The surface covered by this nanobody lay across several strands and adjoining loops of a FecR protein domain-containing protein from Pseudomonadota. The loops were rich in alanine, while the strands mixed hydrophobic side chains with charged ones.

Target sequence: MSATLNPFGHFLLTLLCLFSLNVQADESPVVGYVKTNSGAVLLMSAEKPAAAAVGTPVRVGDRLRTAADGSVGLTLKDNTMLSLGPNSELSIDAYLFEPAREELRLATRLLHGTLHFISGVIAKLKPEAVSIETPSATIGVRGTRFVVKAGE

Starting nanobody: EVQLVESGGGVVQPGGSLRLSCAASGFTFSDDILYWYRQAAGIERELIASILPGDITHYADSVKGRFTISRDNSENTMYLQMNSLRAEDTGLYYCVKESSYSRSSPRPNQVWGQGTLVTVSS

Every structure, gain and loss described here was a computational estimate, not a measurement. Residues are numbered sequentially along each chain, without an antibody numbering scheme, and all substitutions were in the binder.

The first candidate changed histidine 58 to glutamine in CDR2, and the predicted effect was negative. His58 had hydrogen bonded to the backbone of target Gly39 and rested against Gly39 and Ala40. Glutamine can also donate a hydrogen bond, yet the variant could not be placed reliably on the target, so the ring's shape may have mattered.

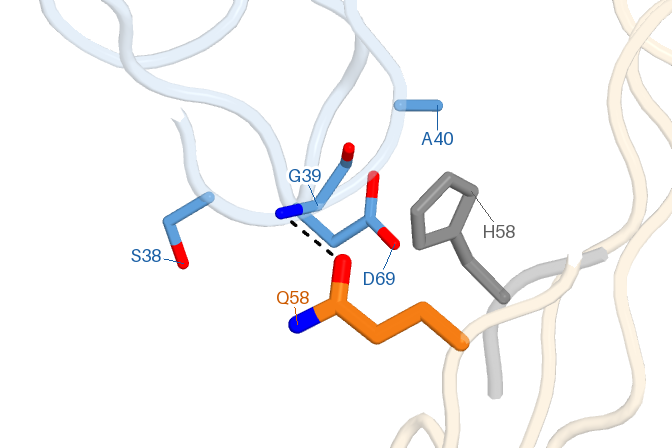
Histidine 58 to glutamine, with the old side chain in gray, the new one in orange, and target Ser38, Gly39, Ala40 and Asp69 in blue. Only one of the repeated predictions is pictured each time, with dashes for its possible hydrogen bonds; the description keeps to bonds found in a majority of the models.

Combining histidine 58 to phenylalanine with glutamate 98 to glutamine in CDR3 also had a negative predicted effect. Phenylalanine could not supply histidine's hydrogen bond, and neutral glutamine could not keep Glu98's salt bridge to target Arg65. The modelled complex was uncertain, and neither substitution could be blamed alone.

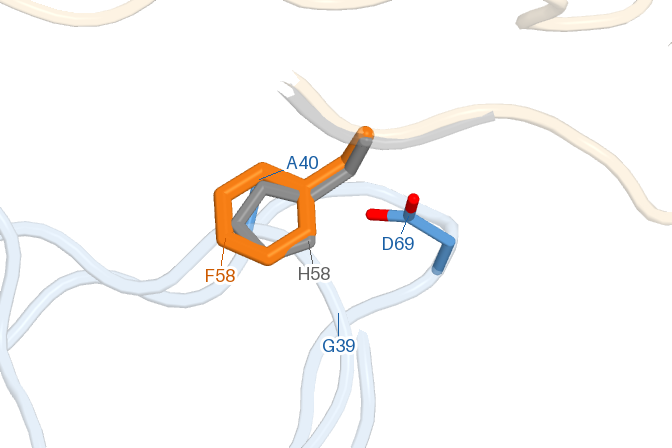
Histidine 58 to phenylalanine, overlaid on the earlier pose near target Gly39, Ala40 and Asp69.

For isoleucine 56 to phenylalanine together with histidine 58 to glutamine, the prediction was negative. Ile56, in CDR2, had lain against target Ala51, close to His58's partners. No dependable arrangement emerged, and since the glutamine had already been unfavorable alone, the phenylalanine's part was unclear.

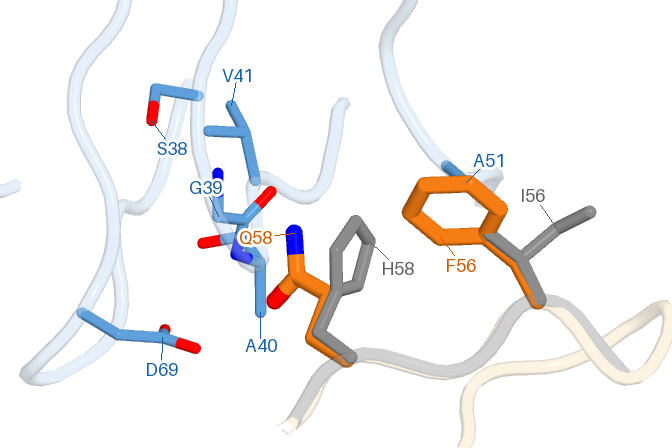
Isoleucine 56 to phenylalanine and histidine 58 to glutamine, overlaid on the earlier pose near target Gly39, Ala40 and Ala51.

Changing leucine 52 to tyrosine in CDR2 had a negative predicted effect. Leu52 had sat against target Ala40 and Ala51, whose small side chains allow a close approach. A long, rigid ring may have prevented that, although its position was too uncertain to tell.

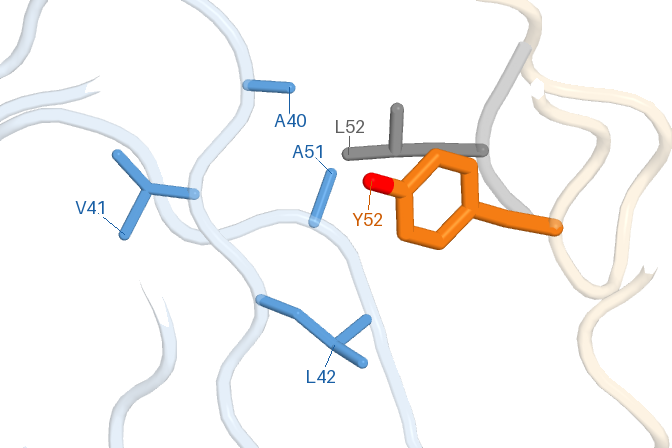
Leucine 52 to tyrosine beside target Ala40, Val41, Leu42 and Ala51.

Leucine 52 to phenylalanine came out negative in the prediction as well. Leucine's fit against the same alanines again gave way to an uncertain complex. With no hydroxyl present this time, aromatic size or shape was the likelier problem.

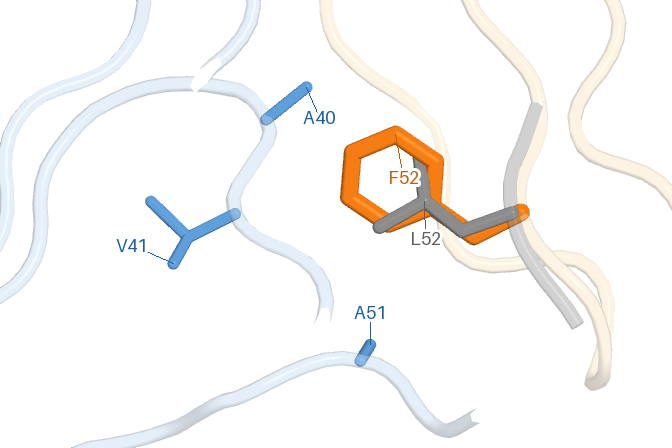
Leucine 52 to phenylalanine, overlaid on the earlier pose beside target Ala40, Val41 and Ala51.

The predicted effect of isoleucine 56 to tyrosine was negative. Isoleucine's partner, target Ala51, offered only a methyl group, perhaps too little to seat a large ring. The variant had no trustworthy placement in which to check this.

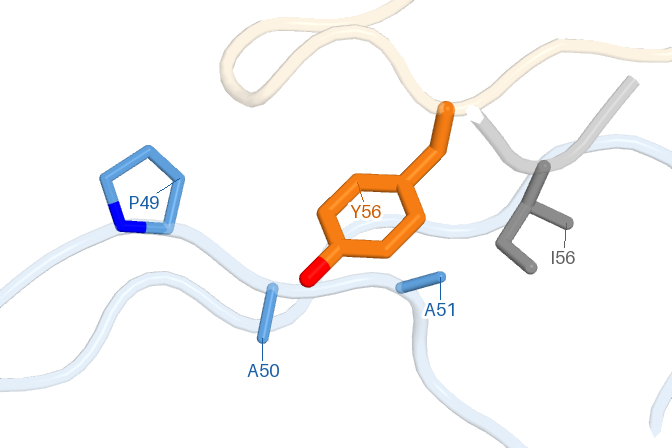
Isoleucine 56 to tyrosine near target Pro49, Ala50 and Ala51.

Changing glutamate 98 to aspartate had a positive predicted effect, and this candidate replaced the starting design as the current lead. The shorter side chain kept its charge but only grazed target Arg65, where glutamate had formed a salt bridge. Elsewhere, binder Leu52 gained contact with target Val41, and binder Pro53 with target Ala50. The shorter acid may have let CDR2 settle closer, since the local contact alone did not explain the gain.

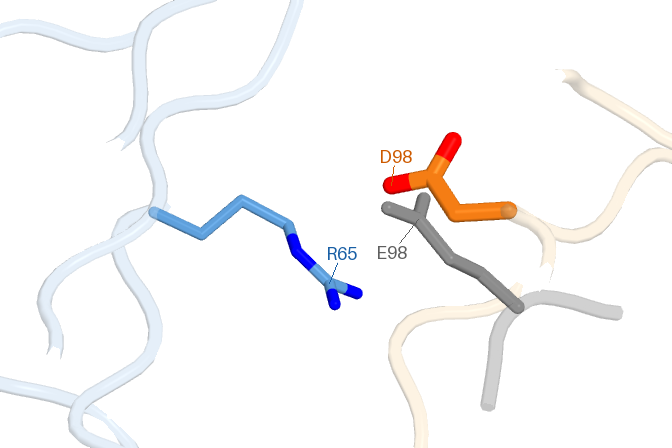
Glutamate 98 to aspartate beside target Arg65.

With Asp98 carried forward, tyrosine 101 to phenylalanine in CDR3 had a strongly negative predicted effect. In the current lead, Tyr101 leaned on target Glu89 and Leu111. Removing just its hydroxyl left the binder without a reliable placement, suggesting that a polar tip suited this partly charged patch.

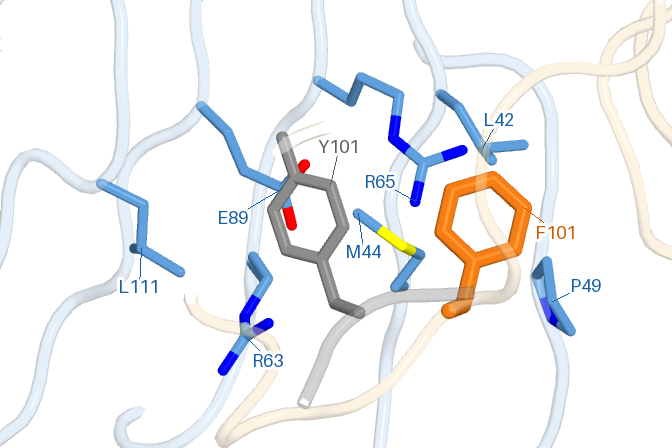
Tyrosine 101 to phenylalanine, overlaid on the earlier pose among target residues including Arg63, Arg65, Glu89 and Leu111.

Leucine 52 to phenylalanine was then tried on the Asp98 background, where the prediction was strongly negative. Leu52 now fitted against target Ala40, Val41 and Ala51. The ring once more gave no credible complex, consistent with a site shaped for a branched aliphatic side chain.

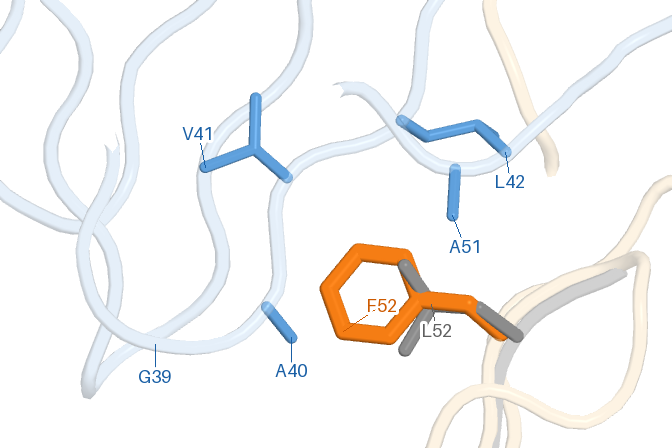
Leucine 52 to phenylalanine, overlaid on the earlier pose near target Gly39, Ala40, Val41, Leu42 and Ala51.

Histidine 58 to leucine produced a large negative predicted effect. Leucine could in principle cover target Gly39 and Ala40, but its side chain could not hydrogen bond to the backbone. Its placement was unresolved, though the substitutions here together suggested a need for both a flat ring and a polar group.

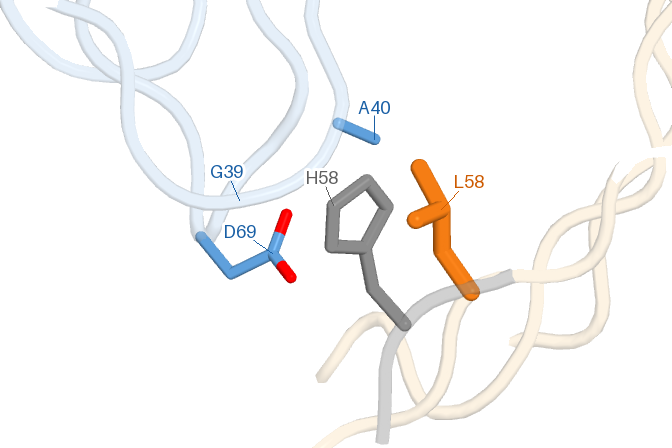
Histidine 58 to leucine beside target Gly39, Ala40 and Asp69.

For proline 53 to methionine in CDR2, the predicted effect was strongly negative. Pro53 had nestled against target Leu42, Pro49 and Ala50, whereas the variant could not be positioned with confidence. Methionine is also hydrophobic, so the loss may have come from giving up proline's compact shape or its restraint on the loop.

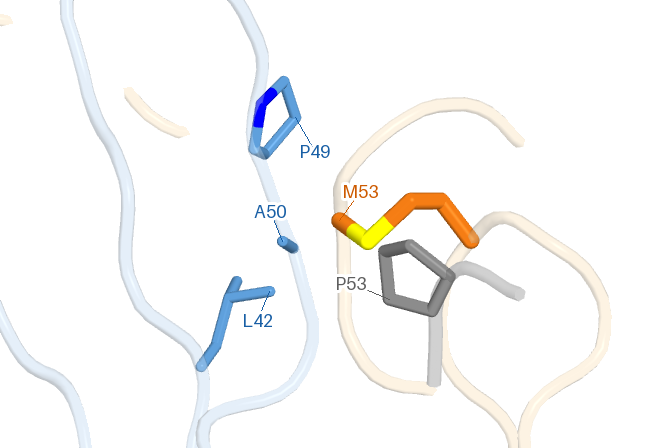
Proline 53 to methionine beside target Leu42, Pro49 and Ala50.

Changing tyrosine 101 to lysine was negative in the prediction. The ring's contacts with target Glu89 and Leu111 disappeared, and lysine found no lasting partner, despite being opposite in charge to Glu89. A new backbone hydrogen bond from binder Arg103 to target Arg63 apparently did not compensate.

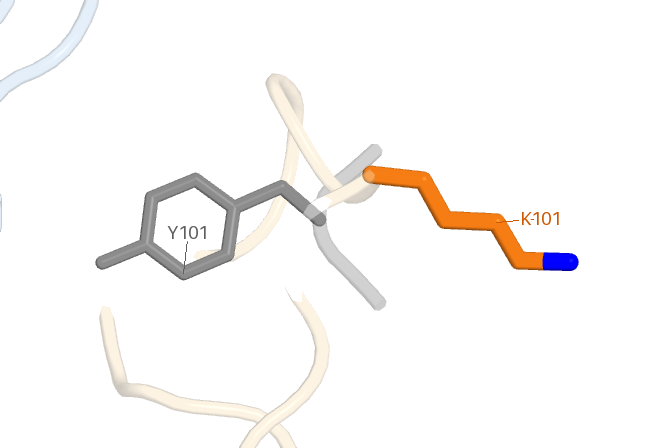
Tyrosine 101 to lysine, with the old binder overlaid on the new pose and no target residue near enough to draw.

The next candidate paired leucine 52 to phenylalanine with histidine 58 to asparagine, with a strongly negative predicted effect. It replaced both the leucine against target Ala40, Val41 and Ala51 and the histidine bonded to target Gly39. The resulting complex was too uncertain to read, and asparagine's own contribution was not isolated.

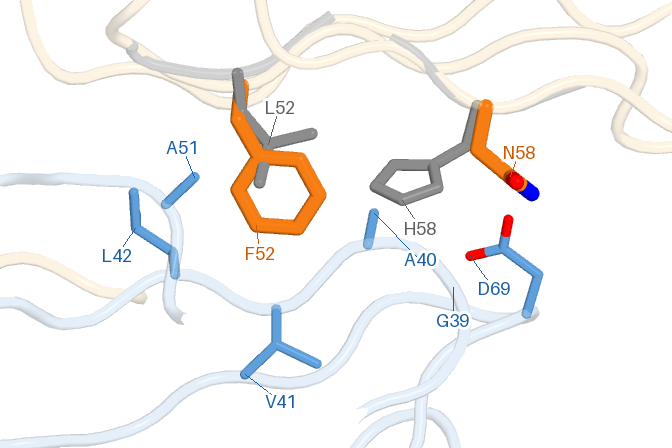
Leucine 52 to phenylalanine and histidine 58 to asparagine, overlaid on the earlier pose near target Gly39, Ala40, Val41 and Ala51.

Isoleucine 56 to valine, together with proline 108 to lysine in CDR3, had a strongly positive predicted effect, and both joined Asp98 in the current lead. Val56 kept the contact with target Ala51, while Lys108 had no consistent partner where proline had touched target His112. Binder Ser100 gained contacts with target Met44 and Pro49, and binder Tyr101 also reached Pro49, although binder Pro53 lost target Ala50. Removing proline may have freed CDR3 to lie differently, but neither substitution was tested alone.

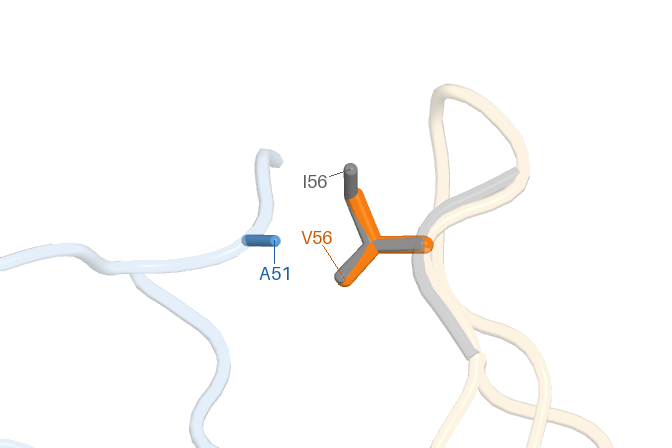
Isoleucine 56 to valine beside target Ala51.

On this background, tyrosine 101 to phenylalanine had a negative predicted effect. Either ring rested on target Pro49, but the salt bridge between binder Arg107 and target Glu152 was lost. The hydroxyl may therefore have helped indirectly, by supporting the loop's arrangement.

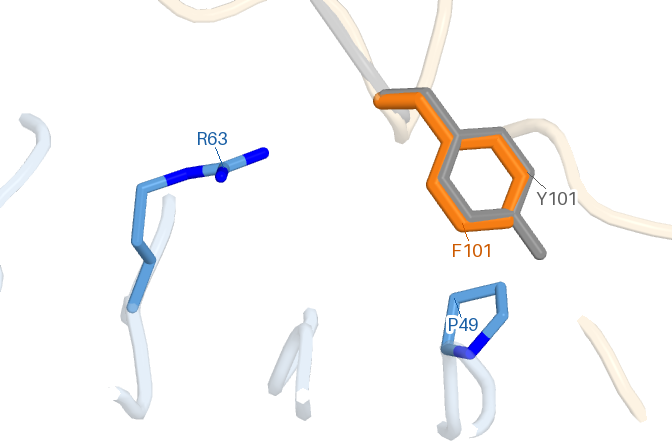
Tyrosine 101 to phenylalanine near target Pro49 and Arg63.

The prediction for arginine 103 to histidine in CDR3 was negative. Arg103 had sat near the like charges of target Arg63 and Arg109, but it had also lain directly against Arg63. Histidine made no persistent contact, and binder Ser105 lost its contact with target Glu152. Those losses seemed to outweigh any relief of repulsion.

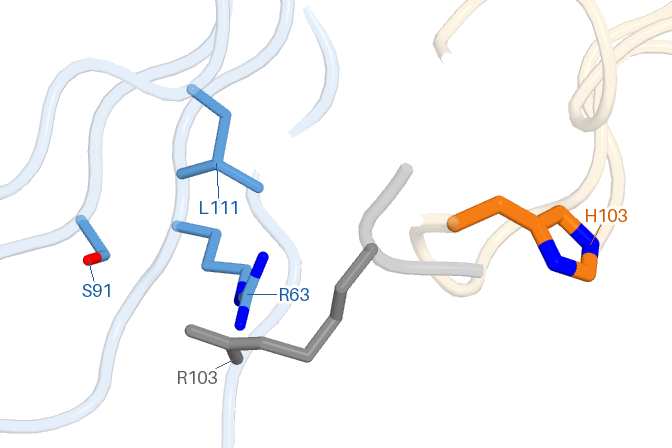
Arginine 103 to histidine near target Arg63, Ser91 and Leu111.

Changing asparagine 109 to phenylalanine in CDR3 gave a large negative predicted effect. Asn109 had only brushed target Arg65, Glu89 and His112. Phenylalanine settled against His112, but the binder shifted. Its Asp32 gained a salt bridge to target Arg65, while its Ser99 lost a backbone hydrogen bond to that arginine and its Ser100 left target Met44 and Pro49. The new contacts apparently came at the expense of the loop's wider fit.

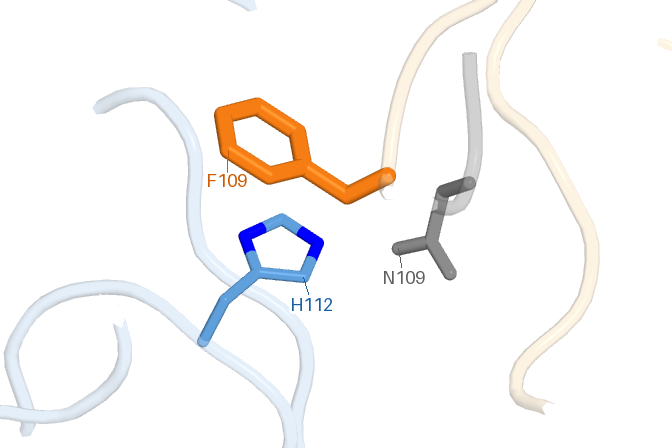
Asparagine 109 to phenylalanine beside target His112, with the old binder overlaid on the new pose.

The best design overall carried isoleucine 56 to valine, glutamate 98 to aspartate and proline 108 to lysine. Their combined predicted effect relative to the start was strongly positive, and the interface was modelled with confidence.

Final nanobody: EVQLVESGGGVVQPGGSLRLSCAASGFTFSDDILYWYRQAAGIERELIASILPGDVTHYADSVKGRFTISRDNSENTMYLQMNSLRAEDTGLYYCVKDSSYSRSSPRKNQVWGQGTLVTVSS

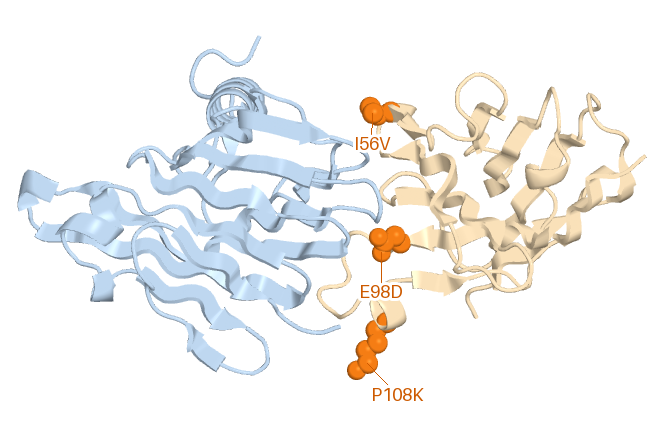
The final complex, with the target in pale blue, the binder in pale orange, and the substituted Val56, Asp98 and Lys108 side chains as orange spheres.

Against this target, the predictions favored a compact CDR2. Binder Leu52, Pro53 and Val56 covered the hydrophobic patch formed by target Ala40, Val41, Leu42, Pro49 and Ala51, and binder His58 supplied a polar ring for the backbone of target Gly39. Around them, binder Asp31 paired with target Lys48, and binder Ile33, Tyr35 and Leu47 covered target Leu42 and Ala67 to Asp69, although these positions were never varied.

In CDR3, the predictions favored a short acid at 98, which formed a salt bridge with target Arg65 in the final model, along with backbone hydrogen bonds from binder Ser99 and Ser102 to that arginine and from binder Ser100 to target Arg63. They also favored keeping the binder's Tyr101, its Arg103 and the pairing of its Arg107 with target Glu152. Lysine at 108 was supported only alongside valine at 56. The binder changes to avoid, by these predictions, were aromatic rings at 52, 56 or 109, replacement of Pro53 or His58, and removal of the Tyr101 hydroxyl.